# Nanobody substitutions against the bacterial UPF0102 protein DFR74_101721

Target sequence: MGDARRVADKQALGAYGEELAARYLVAAGMEIVARNWRCRYGELDLIARTSDTTAFVEVKTRTGFGFGTPAEAVTFAKQQRIRRLALLWLAEQDGPWRRIRFDVVSVLIIRGRQPEVRHLEAVF

Starting nanobody (VHH) sequence: QLQLVESGGGLVQAGGSLRLSCTASGSTVQMGWFRQGPGKEREFVAYISLSGSSTYYADSVKGRFTISRDNAKNTLYLQMNSLKSEDTAVYYCAAKDYMNIAYEVWGKGTRVTVSS

Co-folded model of the target and the binder:
């Protein structure tokens, strides 16, 4: 059990969680505009939209039986980083006026169970 | 807290021109104009990106109205030419707050009346 294997397992799990979140949002009628949008200052997990709203979605993937903070909780520092990245993304966009929203999608993966996905709108 | 104040509305004959202004008390990202005619829902008129390089107009005003901004003065403009009676409305300035782009700020509006 090496550190490299544990890191690879966490990255694969995170990618799976993001895929589940994207599928959930599409099933709910949203369009996925970007996944893992990157710039020199960081990364946004998912950007999704409807006709009148753009949502910046932080995906939180959890496993096992222990949980820290509530699923919707995003630290203040992380919130500020997400807001700043969203500003940079918005500056590159054309098109109709849309409202901006910051969402969380919580993905719980427990062995022997179907994944549980919760979409929490306008969390911050 | 960001505030927007519109000015430049008034009474004008059809075919005439008006220039609306909107001064912001702080930094904004996207800014735009909306309007509400008598007995109608508020409708989009035009918006402009932070840099001014991207603009978008409602079909009903395209070719007649020009949106612009002066970021040094935190001011948004709407040049309205070839005005029609159907342009009669209260015109509202709107902006996304630079500090929190999820927060939309609206002015109190300026009335434009186009007489036939």
């Amino acid at each position: 059990m090496g550190d490299a294997r544990r890191v690879a397992d966490k990255q694969a799990l995170g990618a799976y969680g993001e895929e589940l979140a994207a599928r959930y949002l599409v099933a709910a009628g949203m369009e996925i505009v970007a996944r893992n949008w990157r710039c020199r200052y960081g990364e946004l997990d998912l950007i999704a939209r409807t006709s009148d709203t753009t949502a910046f979605v932080e995906v939180k993937t959890r496993t096992g039986f222990g949980f820290g903070t509530p699923a919707e909780a995003v630290t203040f520092a992380k919130q500020q980083r997400i807001r700043r990245l969203a500003l940079l993304w918005l500056a590159e966009q054309d098109g109709p006026w849309r409202r901006i929203r910051f969402d969380v999608v919580s993905v719980l993966i427990i062995r022997g169970r179907q994944p549980e996905v919760r979409h929490l709108e306008a969390v911050f | 807290q960001l505030q927007l104040v519109e000015s430049g509305g008034g009474l004008v004959q059809a075919g005439g021109s008006l220039r609306l202004s909107c001064t912001a008390s702080g930094s904004t990202v996207q800014m735009g104009w909306f309007r509400q005619g008598p007995g109608k829902e508020r409708e989009f008129v035009a918006y402009i990106s932070l840099s001014g390089s991207s603009t978008y107009y409602a079909d009903s005003v395209k070719g007649r109205f020009t949106i612009s901004r002066d970021n040094a003065k935190n001011t948004l403009y709407l040049q309205m030419n070839s005005l029609k009676s159907e342009d009669t409305a209260v015109y509202y300035c709107a902006a996304k707050d630079y500090m929190n782009i999820a927060y939309e700020v609206w002015g109190k509006g300026t009335r434009v009346t186009v007489s036939s």

The site comprised a target helix bearing Arg83, Ala86, Leu87 and Leu90, the loop from Gln93 to Arg98, and a strand bearing Ile100 and Phe102. In the starting model, binder residues including Phe34, Tyr47 and Glu104 surrounded Trp97 of the target loop, while the binder's CDR3 loop lay against the helix and strand. Numbering is sequential along each chain and follows no antibody scheme.

All structures and binding effects here were computed, and none was measured. Each variant was compared with its parent, the best design up to that point.

## 1. I101M

With I101M introduced, predicted affinity for the target fell, and the parent was kept. Binder Ile101 had bridged helix and strand, contacting target Ala86, Leu87, Leu90, Ile100 and Phe102. The methionine variant could not be placed with confidence. Both residues are hydrophobic, so this patch may prefer a compact, branched side chain to a longer, flexible one.

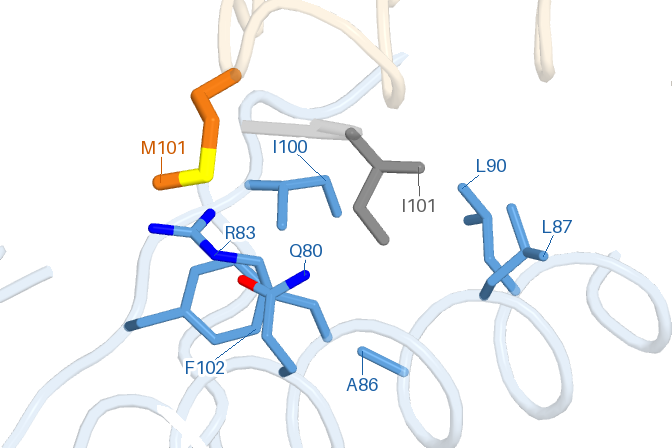
I101M overlaid on the parent's pose, with the old side chain gray, the new one orange, and target residues including Leu87, Ile100 and Phe102 blue. In every panel, a dashed line is a polar contact in that particular model; the text follows the consensus of the predictions, so the two can differ.

## 2. Q30A

Q30A was predicted to make the nanobody bind worse and was dropped. Binder Gln30 had rested against target Leu90 and Trp97, and the alanine variant had no reliable pose. Cutting the side chain back to a methyl group probably removed useful packing against both.

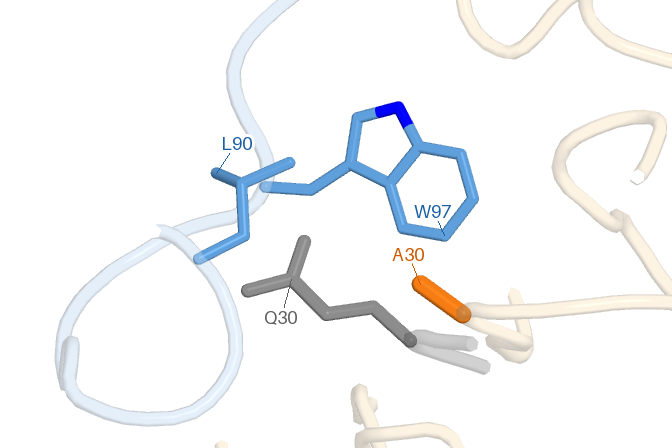
Q30A beside target Leu90 and Trp97.

## 3. K96W

As a result of K96W, computed affinity decreased, so the lysine stayed. Binder Lys96 had lain against target Trp97 and Ile100 and hydrogen-bonded to the Arg98 backbone. The variant's binding mode was uncertain. Lysine offers a slender hydrocarbon stem with a polar tip, a combination that a rigid indole probably could not replace here.

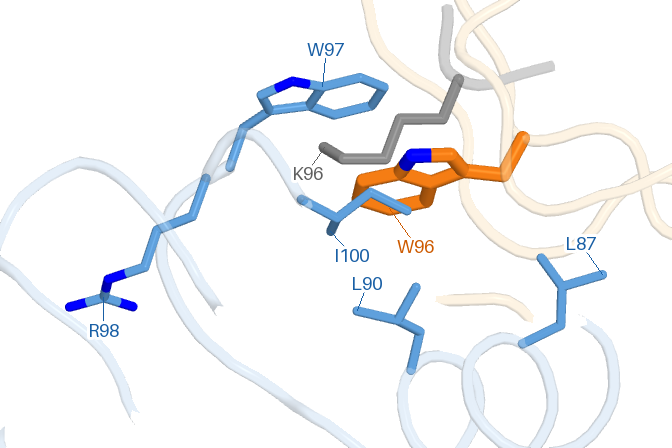
K96W with target Leu87, Leu90, Trp97, Arg98 and Ile100.

## 4. S54I

With S54I in place, predicted affinity rose sharply, and the variant became the parent. Binder Ser54, in CDR2, had hydrogen-bonded to target Asp94. Isoleucine instead packed along target Glu92, Gln93 and Asp94, where the helix runs into the loop. Even polar residues offer backbone and methylene surface, and covering it may have been worth more than an exposed hydrogen bond competing with water.

Elsewhere, target Leu90 gained contact with binder Lys96 and lost it with Ile101, and binder Ala102 lost contact with target Ile100.

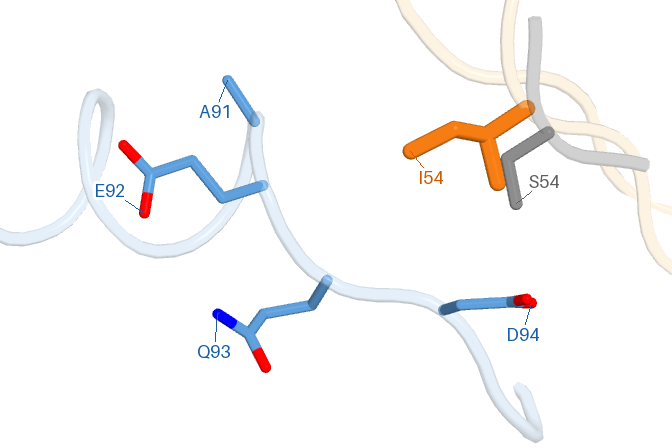
S54I with target Ala91, Glu92, Gln93 and Asp94.

## 5. Q30W

Q30W made the nanobody bind far worse in the prediction and was not retained. The parent's Gln30 packed against target Leu90 and Trp97, whereas the variant gave no convincing complex. The indole may have been too bulky for the space between helix and loop.

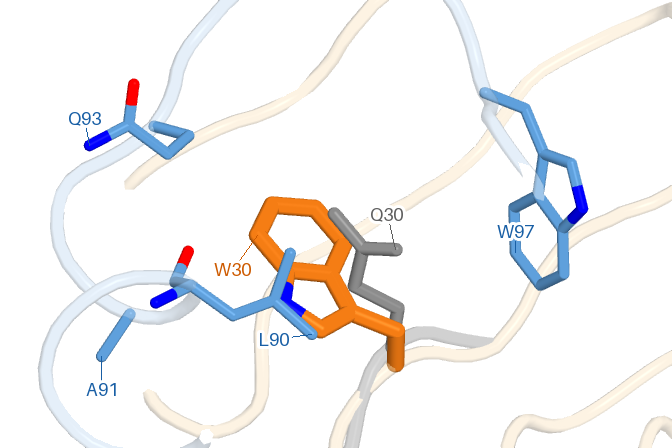
Q30W laid onto the parent's pose, near target Leu90, Ala91, Gln93 and Trp97.

## 6. M31E

M31E caused a large decrease in expected affinity, and the parent stood. Binder Met31 had only grazed target Trp97, yet the variant lacked a dependable pose. So slight a contact did not explain the loss. A charge at the base of CDR1 may have disturbed the nanobody's own packing.

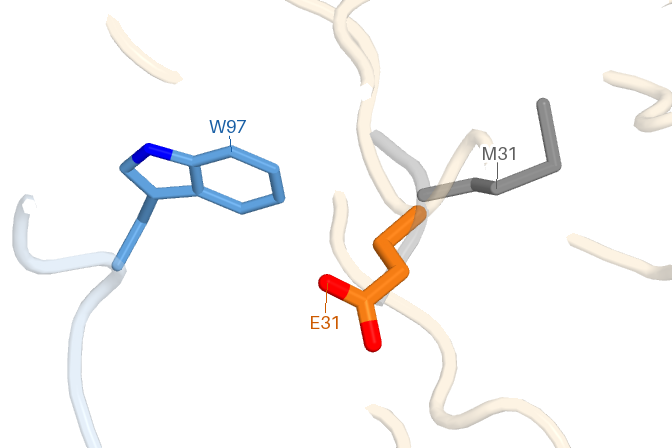
M31E superimposed on the parent's pose, with target Trp97.

## 7. Q30P

With Q30P introduced, modelled affinity fell steeply, and the substitution was set aside. No trustworthy arrangement replaced the packing of binder Gln30 against target Leu90 and Trp97. Proline has less reach than glutamine, restricts the backbone and lacks an amide hydrogen, any of which could have hurt the fit.

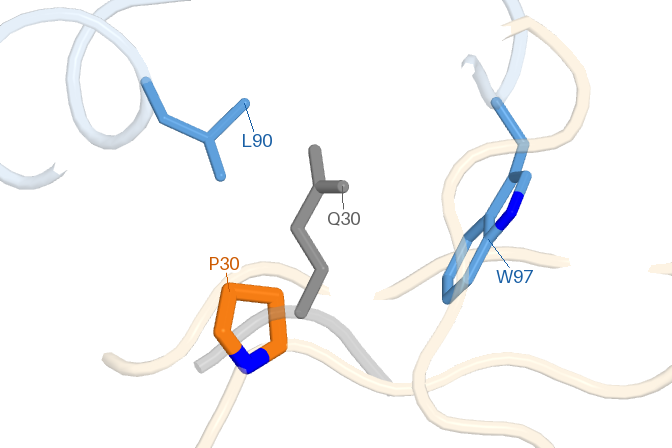
Q30P overlaid on the parent's pose, beside target Leu90 and Trp97.

## 8. G32R

The prediction for G32R was much weaker binding, so glycine was kept. Binder Gly32 had made only glancing contact with target Trp97, and the arginine variant could not be positioned reliably. The absence of a side chain here probably left room for the target's indole, room that a long, charged residue would take away.

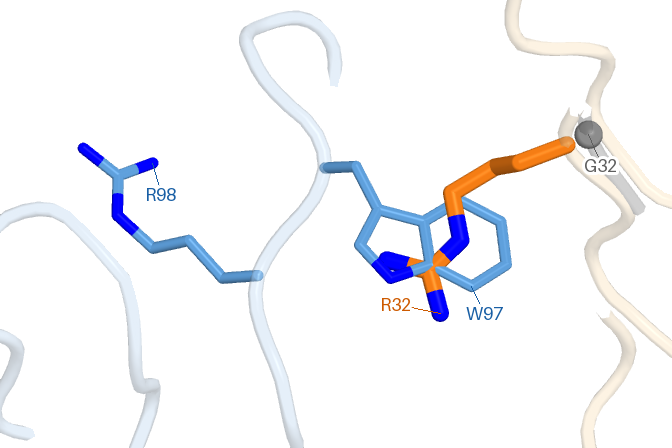
G32R laid onto the parent's pose, with target Trp97 and Arg98.

## 9. Y103I

As a result of Y103I, predicted affinity increased, and the substitution joined S54I in the parent. Neither tyrosine nor isoleucine at this binder CDR3 position touched the target consistently, so the contacts did not explain the gain. An indirect effect on the neighbouring binder residues Ala102 and Glu104 was one possibility.

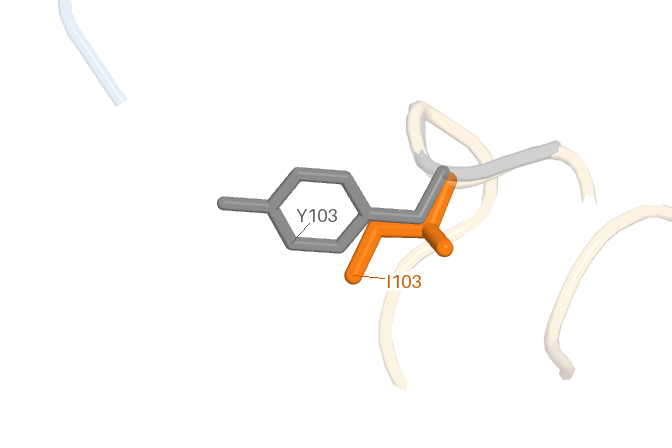
Y103I, with no target residue near enough to be drawn.

## 10. Y98F

With Y98F introduced, computed affinity held about steady, and the parent was unchanged. Both tyrosine and phenylalanine at binder position 98 leaned on target Leu87. The ring appeared to supply this contact with the helix, with little help from the hydroxyl.

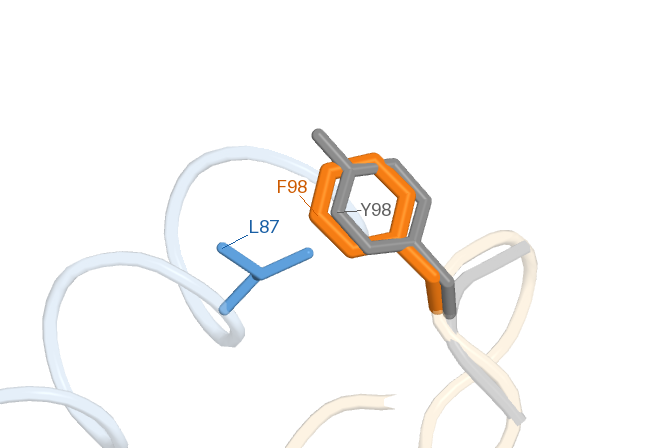
Y98F beside target Leu87.

## 11. Y56L

Y56L was predicted to make binding far worse and was discarded. Binder Tyr56 had covered target Gly95 and Pro96, but leucine reached only Pro96. Binder Phe44 and Tyr47 also lost their packing against target Trp97, as did binder Glu104 against target Arg99. A flat ring may suit the shallow glycine-proline surface and help seat the whole target loop.

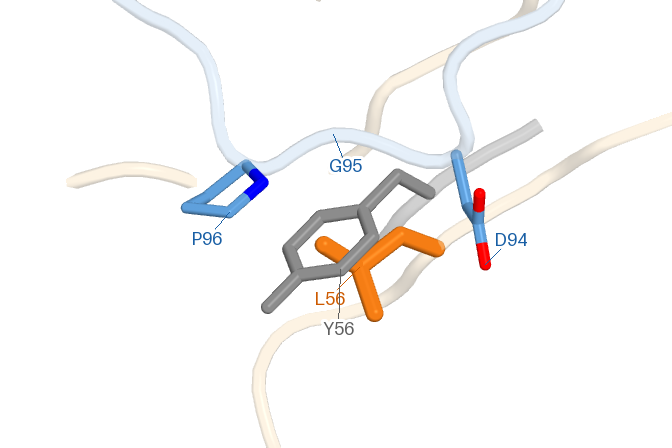
Y56L with target Asp94, Gly95 and Pro96.

## 12. A94Y

Following A94Y, expected affinity decreased greatly, so alanine remained. Binder Ala94, just before CDR3, had sat directly against target Trp97. No well-defined complex emerged with tyrosine, whose ring probably competed for the space occupied by the target's tryptophan.

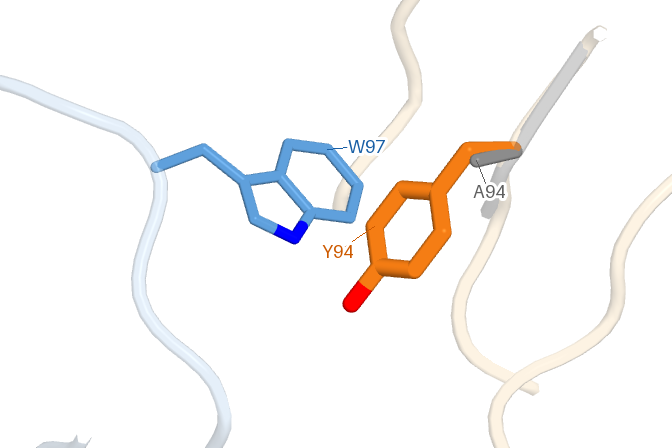
A94Y superimposed on the parent's pose, with target Trp97.

## 13. A102Y

With A102Y in place, predicted affinity fell far below that of the parent, which was kept. Binder Ala102 had contacted Phe102 on the target strand, and the variant's placement was uncertain. Aromatic rings can pack well together, but CDR3 may have lain too close to the strand to admit one here.

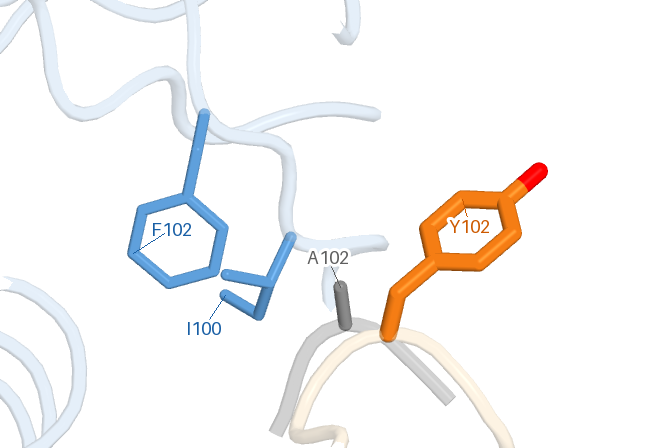
A102Y near target Ile100 and Phe102.

## 14. V29A

V29A made the nanobody bind better in the model and was carried forward with S54I and Y103I. Binder Val29, in CDR1, had packed against target Leu87, which alanine only brushed. Binder Ile54 regained a contact with target Gln93 that had lapsed in the parent, while binder Asn100 lost its hydrogen bond to target Arg83. The smaller residue may have let the binder settle differently, though these contacts did not clearly account for the gain.

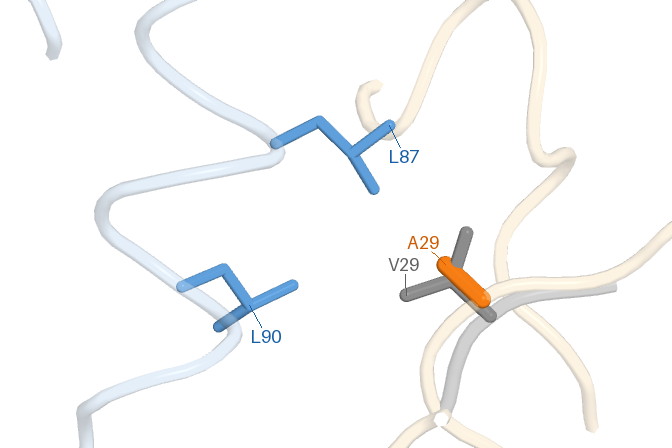
V29A with target Leu87 and Leu90.

## 15. Q30Y

As a result of Q30Y, computed affinity dropped sharply, and glutamine was retained. Binder Gln30 still contacted target Leu90 and Trp97 in the parent, but the variant had no credible pose. Together with the alanine, tryptophan and proline results, this suggested a space suited to a side chain that is both long and slim.

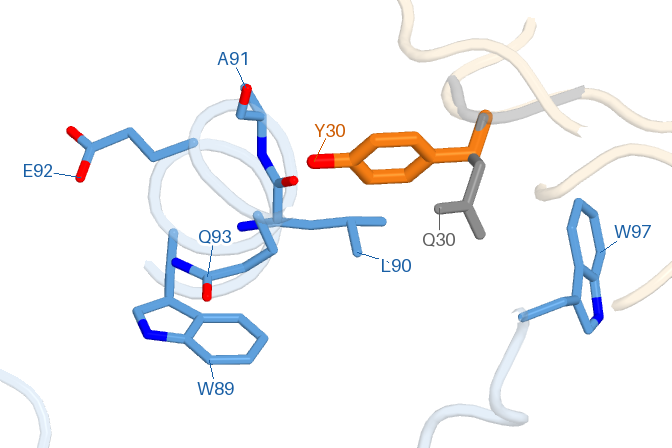
Q30Y overlaid on the parent's pose, among target residues including Trp89, Leu90 and Trp97.

## 16. M31D

With M31D introduced, predicted affinity fell heavily, and the parent stayed. Binder Met31 had been in only marginal contact with target Trp97, and the variant could not be placed reliably. Both acidic replacements had now fared badly, consistent with a structural role for methionine or a penalty for negative charge here.

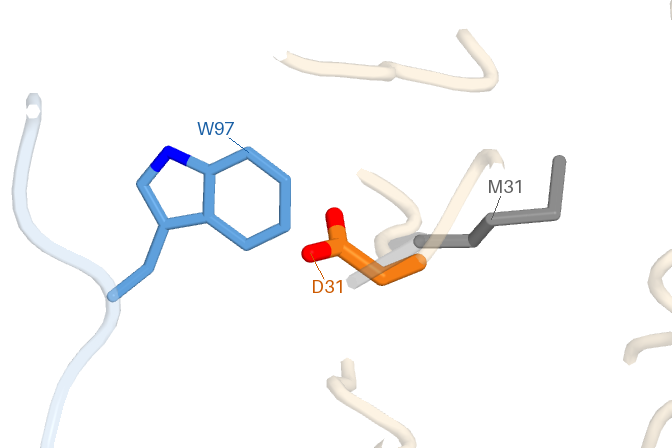
M31D laid onto the parent's pose, with target Trp97.

## 17. Y56F

Y56F was predicted to leave binding much as it was and was not adopted. Phenylalanine at this binder position kept tyrosine's contact with target Gly95, though not with Pro96. Set against the large loss with leucine, this implied that the aromatic ring mattered more than the hydroxyl.

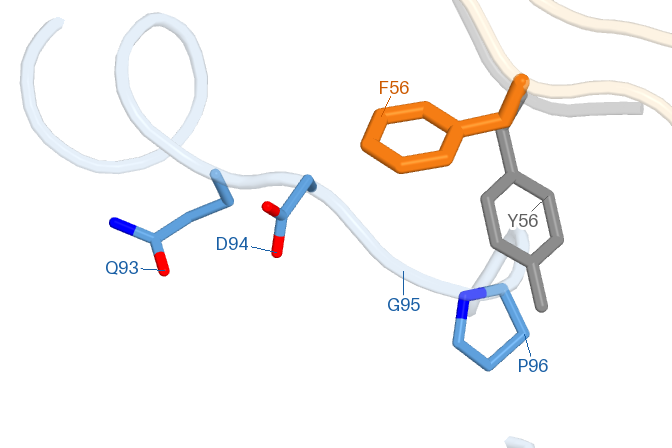
Y56F with target Gln93, Asp94, Gly95 and Pro96.

## 18. N100D

After N100D, modelled affinity held roughly level, so asparagine was kept. Binder Asn100 had rested against target Arg83, and aspartate preserved that contact while adding a salt bridge. The cost of stripping water from the two charges may have cancelled their attraction.

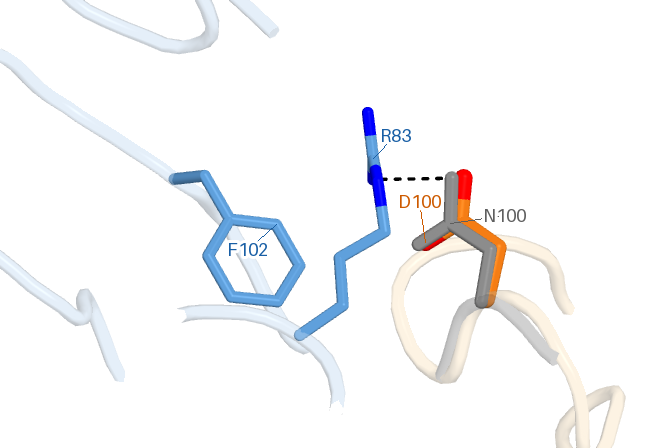
N100D with target Arg83 and Phe102.

## The best design and what the target favors

The best design was V29A/S54I/Y103I. It had a confidently modelled interface and was predicted to bind far better than the starting nanobody.

Final sequence: QLQLVESGGGLVQAGGSLRLSCTASGSTAQMGWFRQGPGKEREFVAYISLSGSITYYADSVKGRFTISRDNAKNTLYLQMNSLKSEDTAVYYCAAKDYMNIAIEVWGKGTRVTVSS

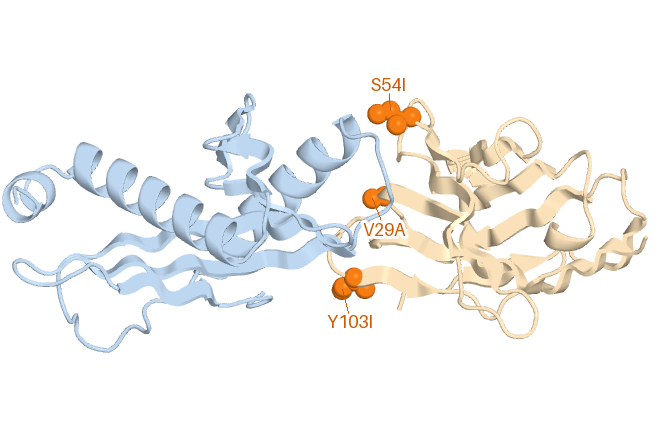
The whole final complex, with the target pale blue, the binder pale orange and the side chains that differ from the start as orange spheres.

The predictions favored a binder that encloses target Trp97 without crowding it. Binder Gln30, Phe34, Phe44, Tyr47, Ala94, Lys96 and Glu104 lined this pocket, and Glu104 hydrogen-bonded to the tryptophan. Binder Tyr47 and Lys96 held the target backbone on either side, at Gly95 and Arg98. Among the residues tried, the slim glutamine and lysine were preferred at binder positions 30 and 96, methionine at 31, and very small residues at 32 and 94.

Along target Glu92 to Pro96, the models favored isoleucine over serine at binder position 54 and an aromatic ring at 56. Against the helix and strand, they favored branched Ile101 with alanine at binder positions 29 and 102, and accepted either tyrosine or phenylalanine at 98. Isoleucine was preferred at 103 despite having no steady target contact, while a salt bridge to target Arg83 brought no clear benefit.

The changes predicted to weaken binding, and so best avoided, were bulky residues at binder positions 30, 32, 94, 96 and 102, alanine or proline at 30, an acid at 31, leucine at 56 and methionine at 101.